Changing a minibinder against a Burkholderiaceae cupin, step by step

How does a helical protein grip a row of beta strands? This site on a cupin from Burkholderiaceae mixes greasy valines and leucines with hydroxyl groups, a lysine and backbone atoms that can form hydrogen bonds. A binder has to cover the nonpolar surface without leaving buried polar groups unpartnered.

The target sequence: MHENEDGNETVDVNTYTSGDKAFQTGVFKSGPVREEIRSAPGYPYTELLVFLSGGAKFTSSDGNVVDAGPGDAVTLPKGWTGVFESSGYTKLYAVYDPEAPLHIGQ

The starting design, an 87-residue minibinder: SNLGDNIDFEEEMKYLENITDIEEARKYLEELIKVIEKRYDVDSPVVKAVIAMAEQVLKQNDLNKIKGFAIILLDFLQVGGEGLKKQ

Computed backbone of the complex, before any changes:
Amino acid sequence: MHENEDGNETVDVNTYTSGDKAFQTGVFKSGPVREEIRSAPGYPYTELLVFLSGGAKFTSSDGNVVDAGPGDAVTLPKGWTGVFESSGYTKLYAVYDPEAPLHIGQ
Amino acid sequence: SNLGDNIDFEEEMKYLENITDIEEARKYLEELIKVIEKRYDVDSPVVKAVIAMAEQVLKQNDLNKIKGFAIILLDFLQVGGEGLKKQ
Repeated sequence: MHENEDGNETVDVNTYTSGDKAFQTGVFKSGPVREEIRSAPGYPYTELLVFLSGGAKFTSSDGNVVDAGPGDAVTLPKGWTGVFESSGYTKLYAVYDPEAPLHIGQ
Repeated sequence: SNLGDNIDFEEEMKYLENITDIEEARKYLEELIKVIEKRYDVDSPVVKAVIAMAEQVLKQNDLNKIKGFAIILLDFLQVGGEGLKKQ
């Protein structure tokens, strides 16, 4: 169990990590969050998110908007840019980055 | 701890936070899985995935992971998956 900078708790439970660490799965809980993801480098890995509770709004830099809630799935490709915002959520995730071992957590 | 029909989530979270014995944590997570199976549509791919991932964590010798997943399932029971529940 981890806490973010403003005292809201985050929980990240890695359920599988491949031998080369390029592919990892888990579950994650977050409180309210807003992240602006800009180019160079953009999103650090490709991620499949499946929301279990709450949800999130993804506003890509080209203006496309996806609003996801429980049961919805979103794939963020490595390098994606835009704004991620949520009033709180829980997800299961699969992440992939063959270029570097992933660091799970903050 | 009472994971019956009327779950007091604040009390359950407090109980869970104070578990220090891994076998107690495993039993708690196992009970949460049973509650999920009772309340949710086990034929739903999302529900199946959550249960499968919980079972993966049960096999690991890691108290923090077991407690962490239990937090996720308590949240799921409290506010999650309204469209995923049994009709």

Nothing here was measured in a lab: structures are computed, and each effect is called from a model's assessment of the interface. Every step changes the parent, meaning the best design so far.

In helix 4, binder Lys65 rests against target Val13 and hydrogen-bonds to the backbone of target Asn14. What does K65F do?

Result: It is predicted to be strongly deleterious, and the model cannot place the binder reliably. Phenylalanine cannot donate that hydrogen bond, a possible reason. The parent stays.

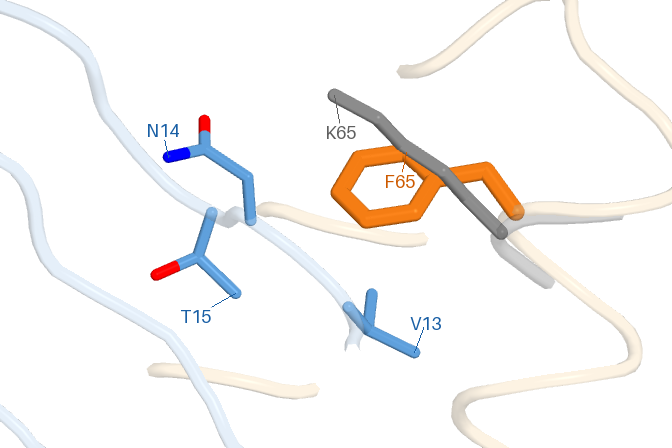
K65F laid onto the parent's pose near target Val13, Asn14 and Thr15, with the old side chain gray, the new one orange and target residues blue. In every panel, a dashed line is a polar contact in that particular model; only those that persist from model to model count as bonds in the text.

A turn further on, binder Phe69 lies against target Thr15 and Val27. How does the larger ring of F69W fare?

Result: It falls far behind in the prediction and is dropped. With no trustworthy pose to inspect, we can only suspect that the indole crowds a space that fits phenylalanine.

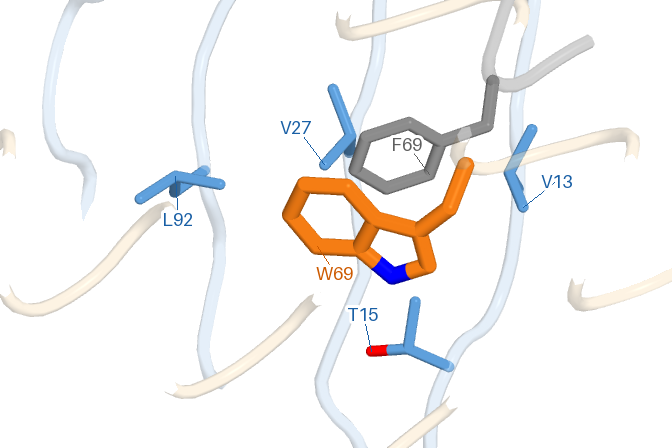
F69W beside target Val13, Thr15, Val27 and Leu92.

What happens when K65R is paired with F76W, at a helix 4 position touching target Leu52?

Result: The pair is predicted to impair binding and is discarded. Binder Arg65 keeps the Val13 contact but loses the Asn14 bond, while Trp76 keeps touching Leu52 and bonds to its backbone. Binder Ile72 also loses target Lys29 and Thr90, and Asp75 its bond to target Ser53. Either change could be responsible.

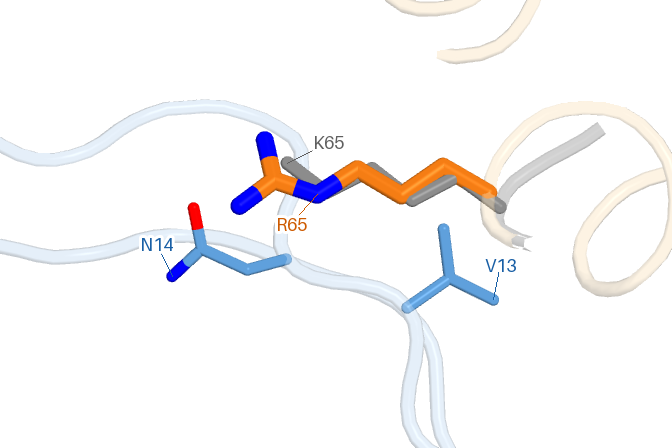
K65R beside target Val13 and Asn14.

Binder Asp75, in helix 4, lies against target Lys29 and hydrogen-bonds to target Ser53 and Thr90. What about D75L?

Result: It is predicted to be severely deleterious, leaving the binder's placement uncertain. Leucine offers nothing to the hydroxyls or the lysine's charge, so this patch probably needs a polar partner. Aspartate stays.

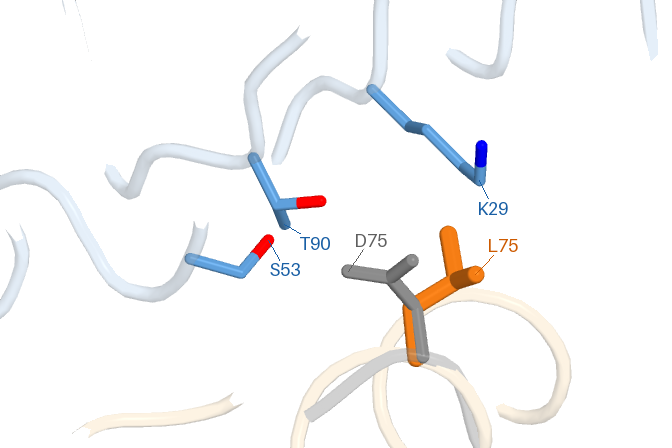
D75L laid onto the parent's pose near target Lys29, Ser53 and Thr90.

Binder Gln56, in helix 3, only grazes target Thr15. Does Q56L matter?

Result: It is predicted to be neutral and is not adopted. Leucine grazes Thr15 just as lightly, so its greasiness apparently finds little use.

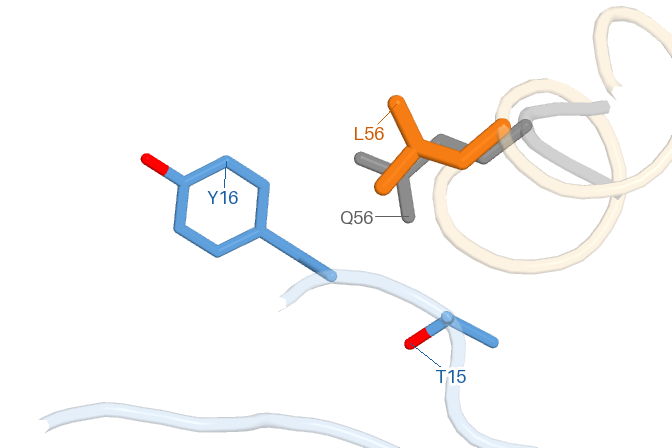
Q56L beside target Thr15 and Tyr16.

Binder Ile71, in helix 4, brushes target Met1 and Val11. What does the polar change I71N bring?

Result: It comes out behind in the prediction, so isoleucine remains. Asparagine trades those faint contacts for a hydrogen bond to target Lys29. A new bond is no guarantee of a better design.

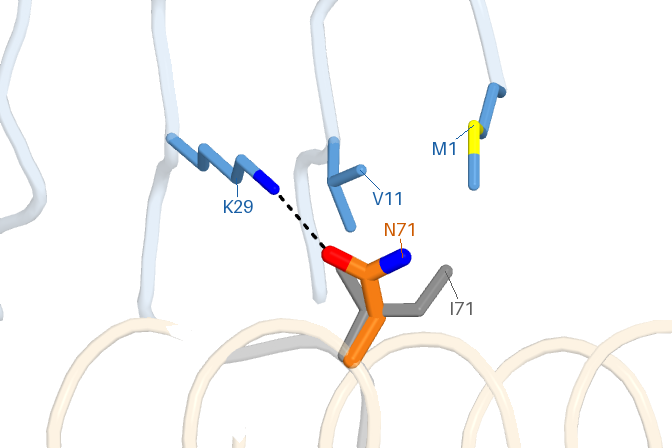
I71N beside target Met1, Val11 and Lys29.

And a longer amide at that position, I71Q?

Result: It is predicted to impair binding and is set aside. Glutamine still brushes target Val11, but neighboring binder Ile72 loses target Lys29. Position 71 may influence how its neighbor sits.

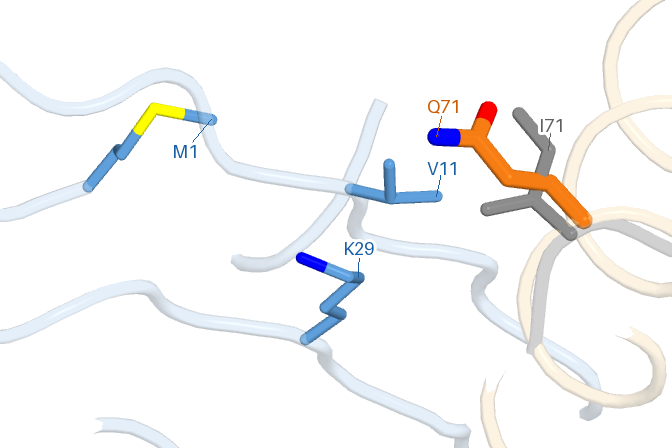
I71Q beside target Met1, Val11 and Lys29.

What if the binder's ring against target Leu52 becomes smaller and more polar, with F76H?

Result: The change is predicted to be deleterious, and phenylalanine is retained. Histidine still meets Leu52, but binder Ile72 loses target Thr90, and Asp75 loses its bonds to target Ser53 and Thr90. Phenylalanine may help seat this stretch of helix.

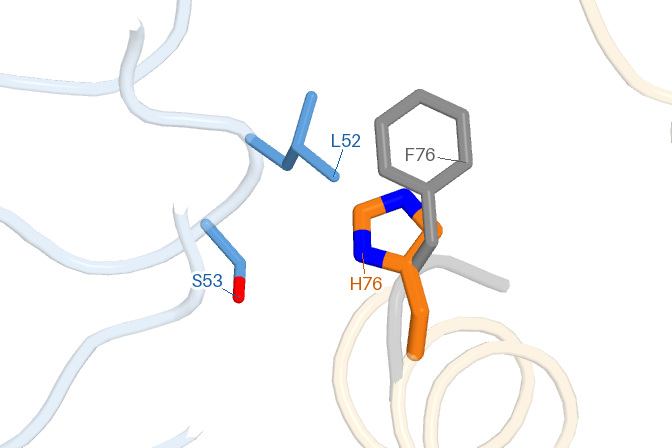
F76H beside target Leu52 and Ser53.

How do two short polar side chains fare together, Q56D and K65N?

Result: They come out behind in the prediction and are not kept. Binder Asp56 still skims target Thr15. Asn65 touches target Val13 without bonding to Asn14, whose backbone binder Gln60 picks up instead. That exchange may be a poor one, but the changes cannot be judged separately.

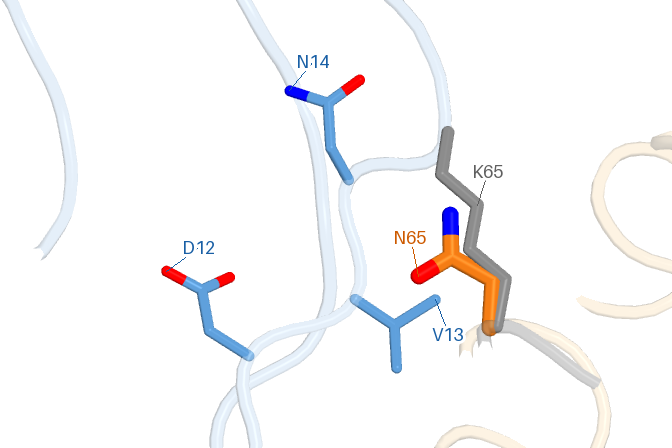
K65N beside target Asp12, Val13 and Asn14.

Binder Ile72, in helix 4, nestles among target Val11, Val27, Phe28, Lys29 and Thr90. What follows from I72M with D75P?

Result: The pair is predicted to impair binding severely and is dropped; no dependable pose emerges. Proline removes the carboxylate and tends to disrupt helices, making it a suspect, though methionine may contribute.

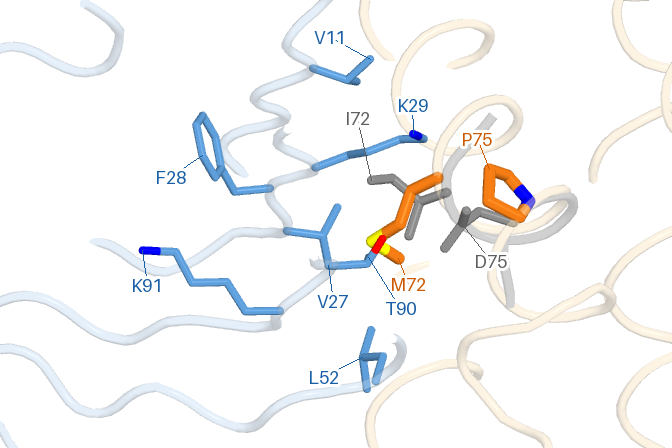
I72M and D75P laid onto the parent's pose near target Val11, Val27, Phe28, Lys29 and Thr90.

Binder Gly83, in the loop after helix 4, has no lasting contact with the target. What does G83S do?

Result: It is predicted to improve binding and joins the parent. Ser83 hydrogen-bonds to the backbone of target Pro70, plausibly tethering a loose tail.

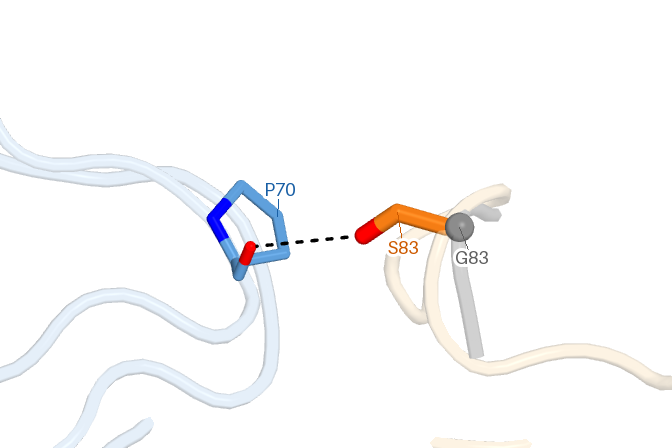
G83S beside target Pro70.

Returning to binder position 71, how does the nonpolar I71M compare?

Result: It is predicted to be deleterious and is left out. Methionine loses even the faint touch on target Val11. Such slim contacts hardly explain why all three replacements trail; isoleucine's branched shape may support the binder itself.

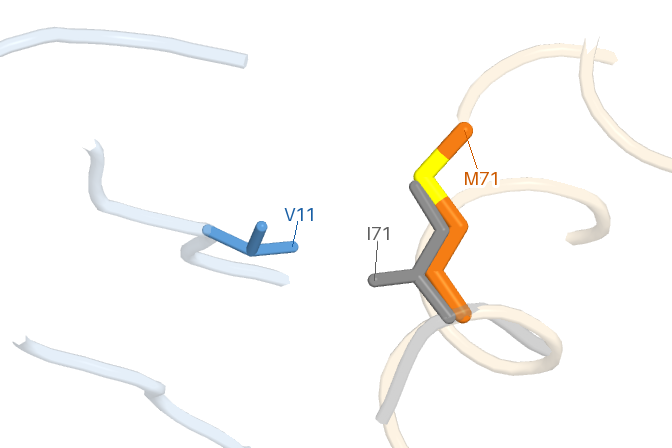
I71M beside target Val11.

What about K65L together with D75S?

Result: They land far behind in the prediction, without a credible pose, and are discarded. Leucine cannot bond to target Asn14 as lysine does, and serine lacks aspartate's charge and reach toward target Lys29, Ser53 and Thr90. Either loss could matter.

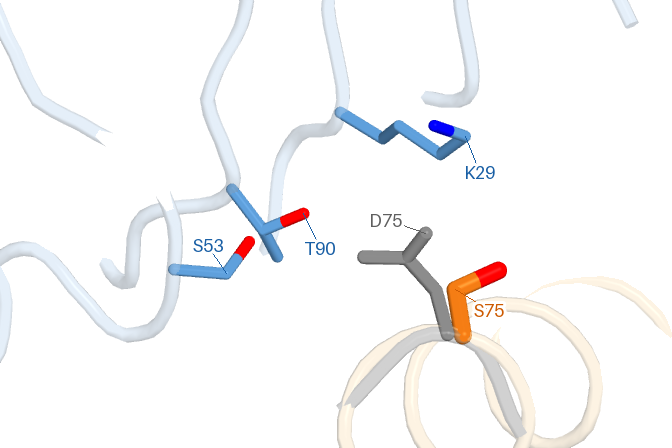
D75S laid onto the parent's pose near target Lys29, Ser53 and Thr90.

Near the end of helix 4, binder Val79 lightly touches target Ser53. What is the effect of V79N?

Result: It is predicted to be beneficial and is carried forward. Asparagine only skims target Ser53 and Gly54, but binder Leu84 now settles against target Leu52. The gain may be indirect, since asparagine often suits helix ends and could reposition the tail.

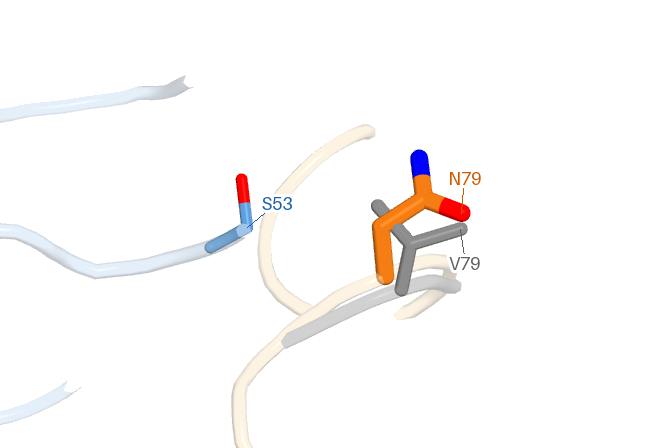
V79N beside target Ser53.

What happens when binder Ile72 becomes its isomer, with I72L?

Result: The swap is predicted to be neutral, so the parent stands. Leucine keeps target Val11, Val27 and Lys29, gains Val13, and loses Phe28 and Thr90. Binder Asp75 gains a salt bridge to Lys29 but loses its bond to target Ser53. The trades seem to cancel.

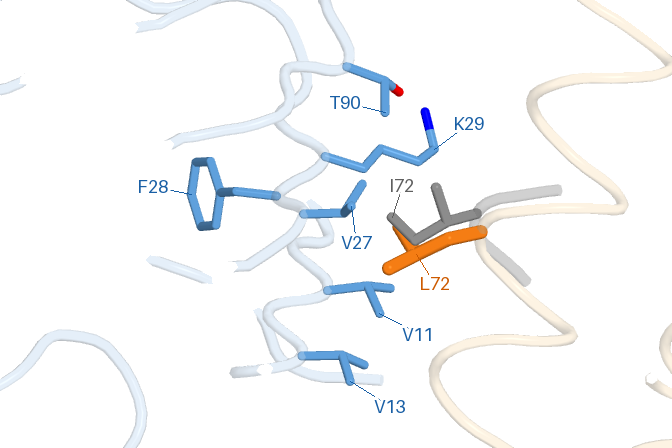
I72L beside target Val11, Val13, Val27, Phe28, Lys29 and Thr90.

Binder Tyr40 sits in a loop without stable target contacts, and Val50, in helix 3, touches target Leu52. What do Y40F and V50L do together?

Result: They come out ahead in the prediction, and both enter the parent. Phe40 makes no stable contact either, and Leu50 still meets Leu52. Leucine may fill the space better or favor the helix, but the contacts do not settle which change helps.

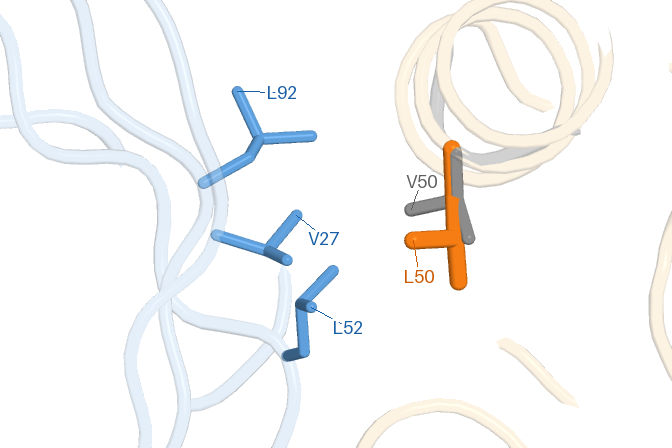
V50L beside target Val27, Leu52 and Leu92.

How does K65L fare when paired with S83R?

Result: The pair is predicted to be strongly deleterious and is not adopted. Binder Arg83 keeps the bond to target Pro70 and forms a salt bridge with target Asp72, while binder Asp75 forms one with target Lys29. However, Leu65 touches target Val13 without bonding to Asn14, binder Met53 loses target Thr25, and binder Gln60 loses its bond to the backbone of target Thr15. These losses may outweigh the salt bridges, though neither change is isolated.

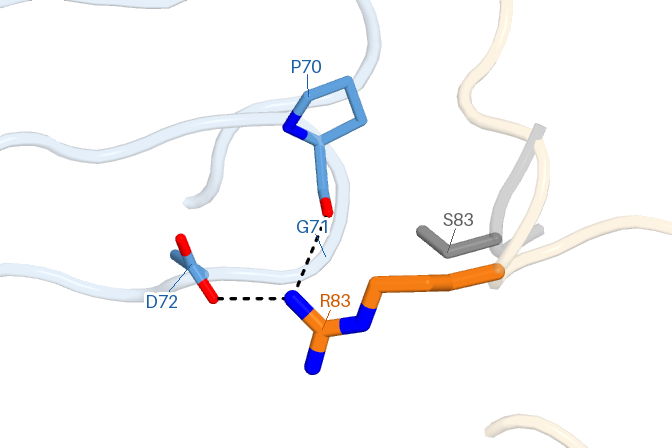
S83R beside target Pro70, Gly71 and Asp72.

What does reversing the charge with K65E do?

Result: It is predicted to impair binding, so lysine stays. Glutamate only brushes target Val13 and Asn14, although binder Leu50 gains target Leu92. Every replacement at 65 with a reliable pose loses the Asn14 bond, suggesting that lysine's reach and amine both count.

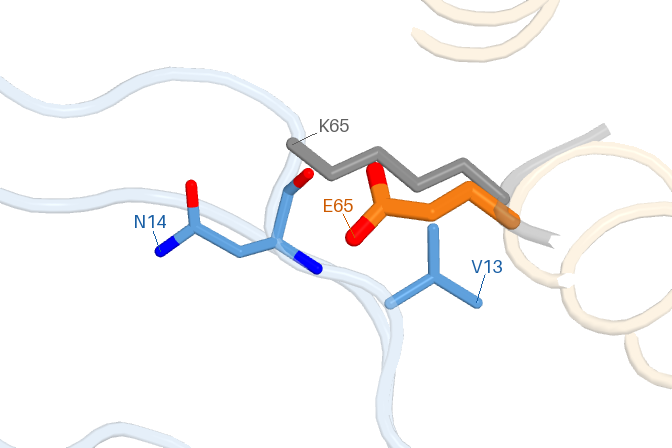
K65E beside target Val13 and Asn14.

The best design carries Y40F, V50L, V79N and G83S. It is predicted to be far better than the start, with a confidently modelled interface.

Its sequence: SNLGDNIDFEEEMKYLENITDIEEARKYLEELIKVIEKRFDVDSPVVKALIAMAEQVLKQNDLNKIKGFAIILLDFLQNGGESLKKQ

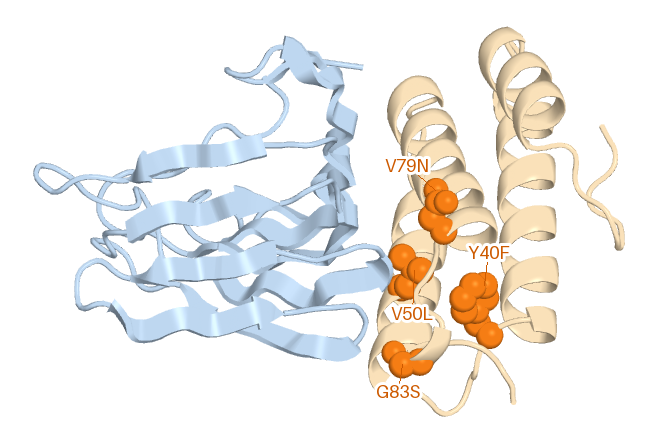
The final complex, with the target pale blue, the binder pale orange and side chains that differ from the start as orange spheres.

What, then, does this target want? The predictions favor nonpolar cover across its strands: binder Val46 on target Val50, binder Leu50, Phe76 and Leu84 on target Leu52, and binder Met53 and Phe69 over target Thr15 and Val27. They favor phenylalanine at binder positions 69 and 76, isoleucine at 71, and either isoleucine or leucine at 72.

Around this core they favor particular polar partners: binder Lys65 for the backbone of target Asn14, and binder Asp75 by target Lys29 and Thr90. In the tail, binder Gly81 pairs backbone to backbone with target Leu52 and Ser83 bonds to target Pro70, with asparagine preferred to valine at 79.

The predictions argue against replacing Lys65 or Asp75, enlarging the ring at 69, putting histidine at 76, or seeking new bonds and salt bridges at the expense of established contacts.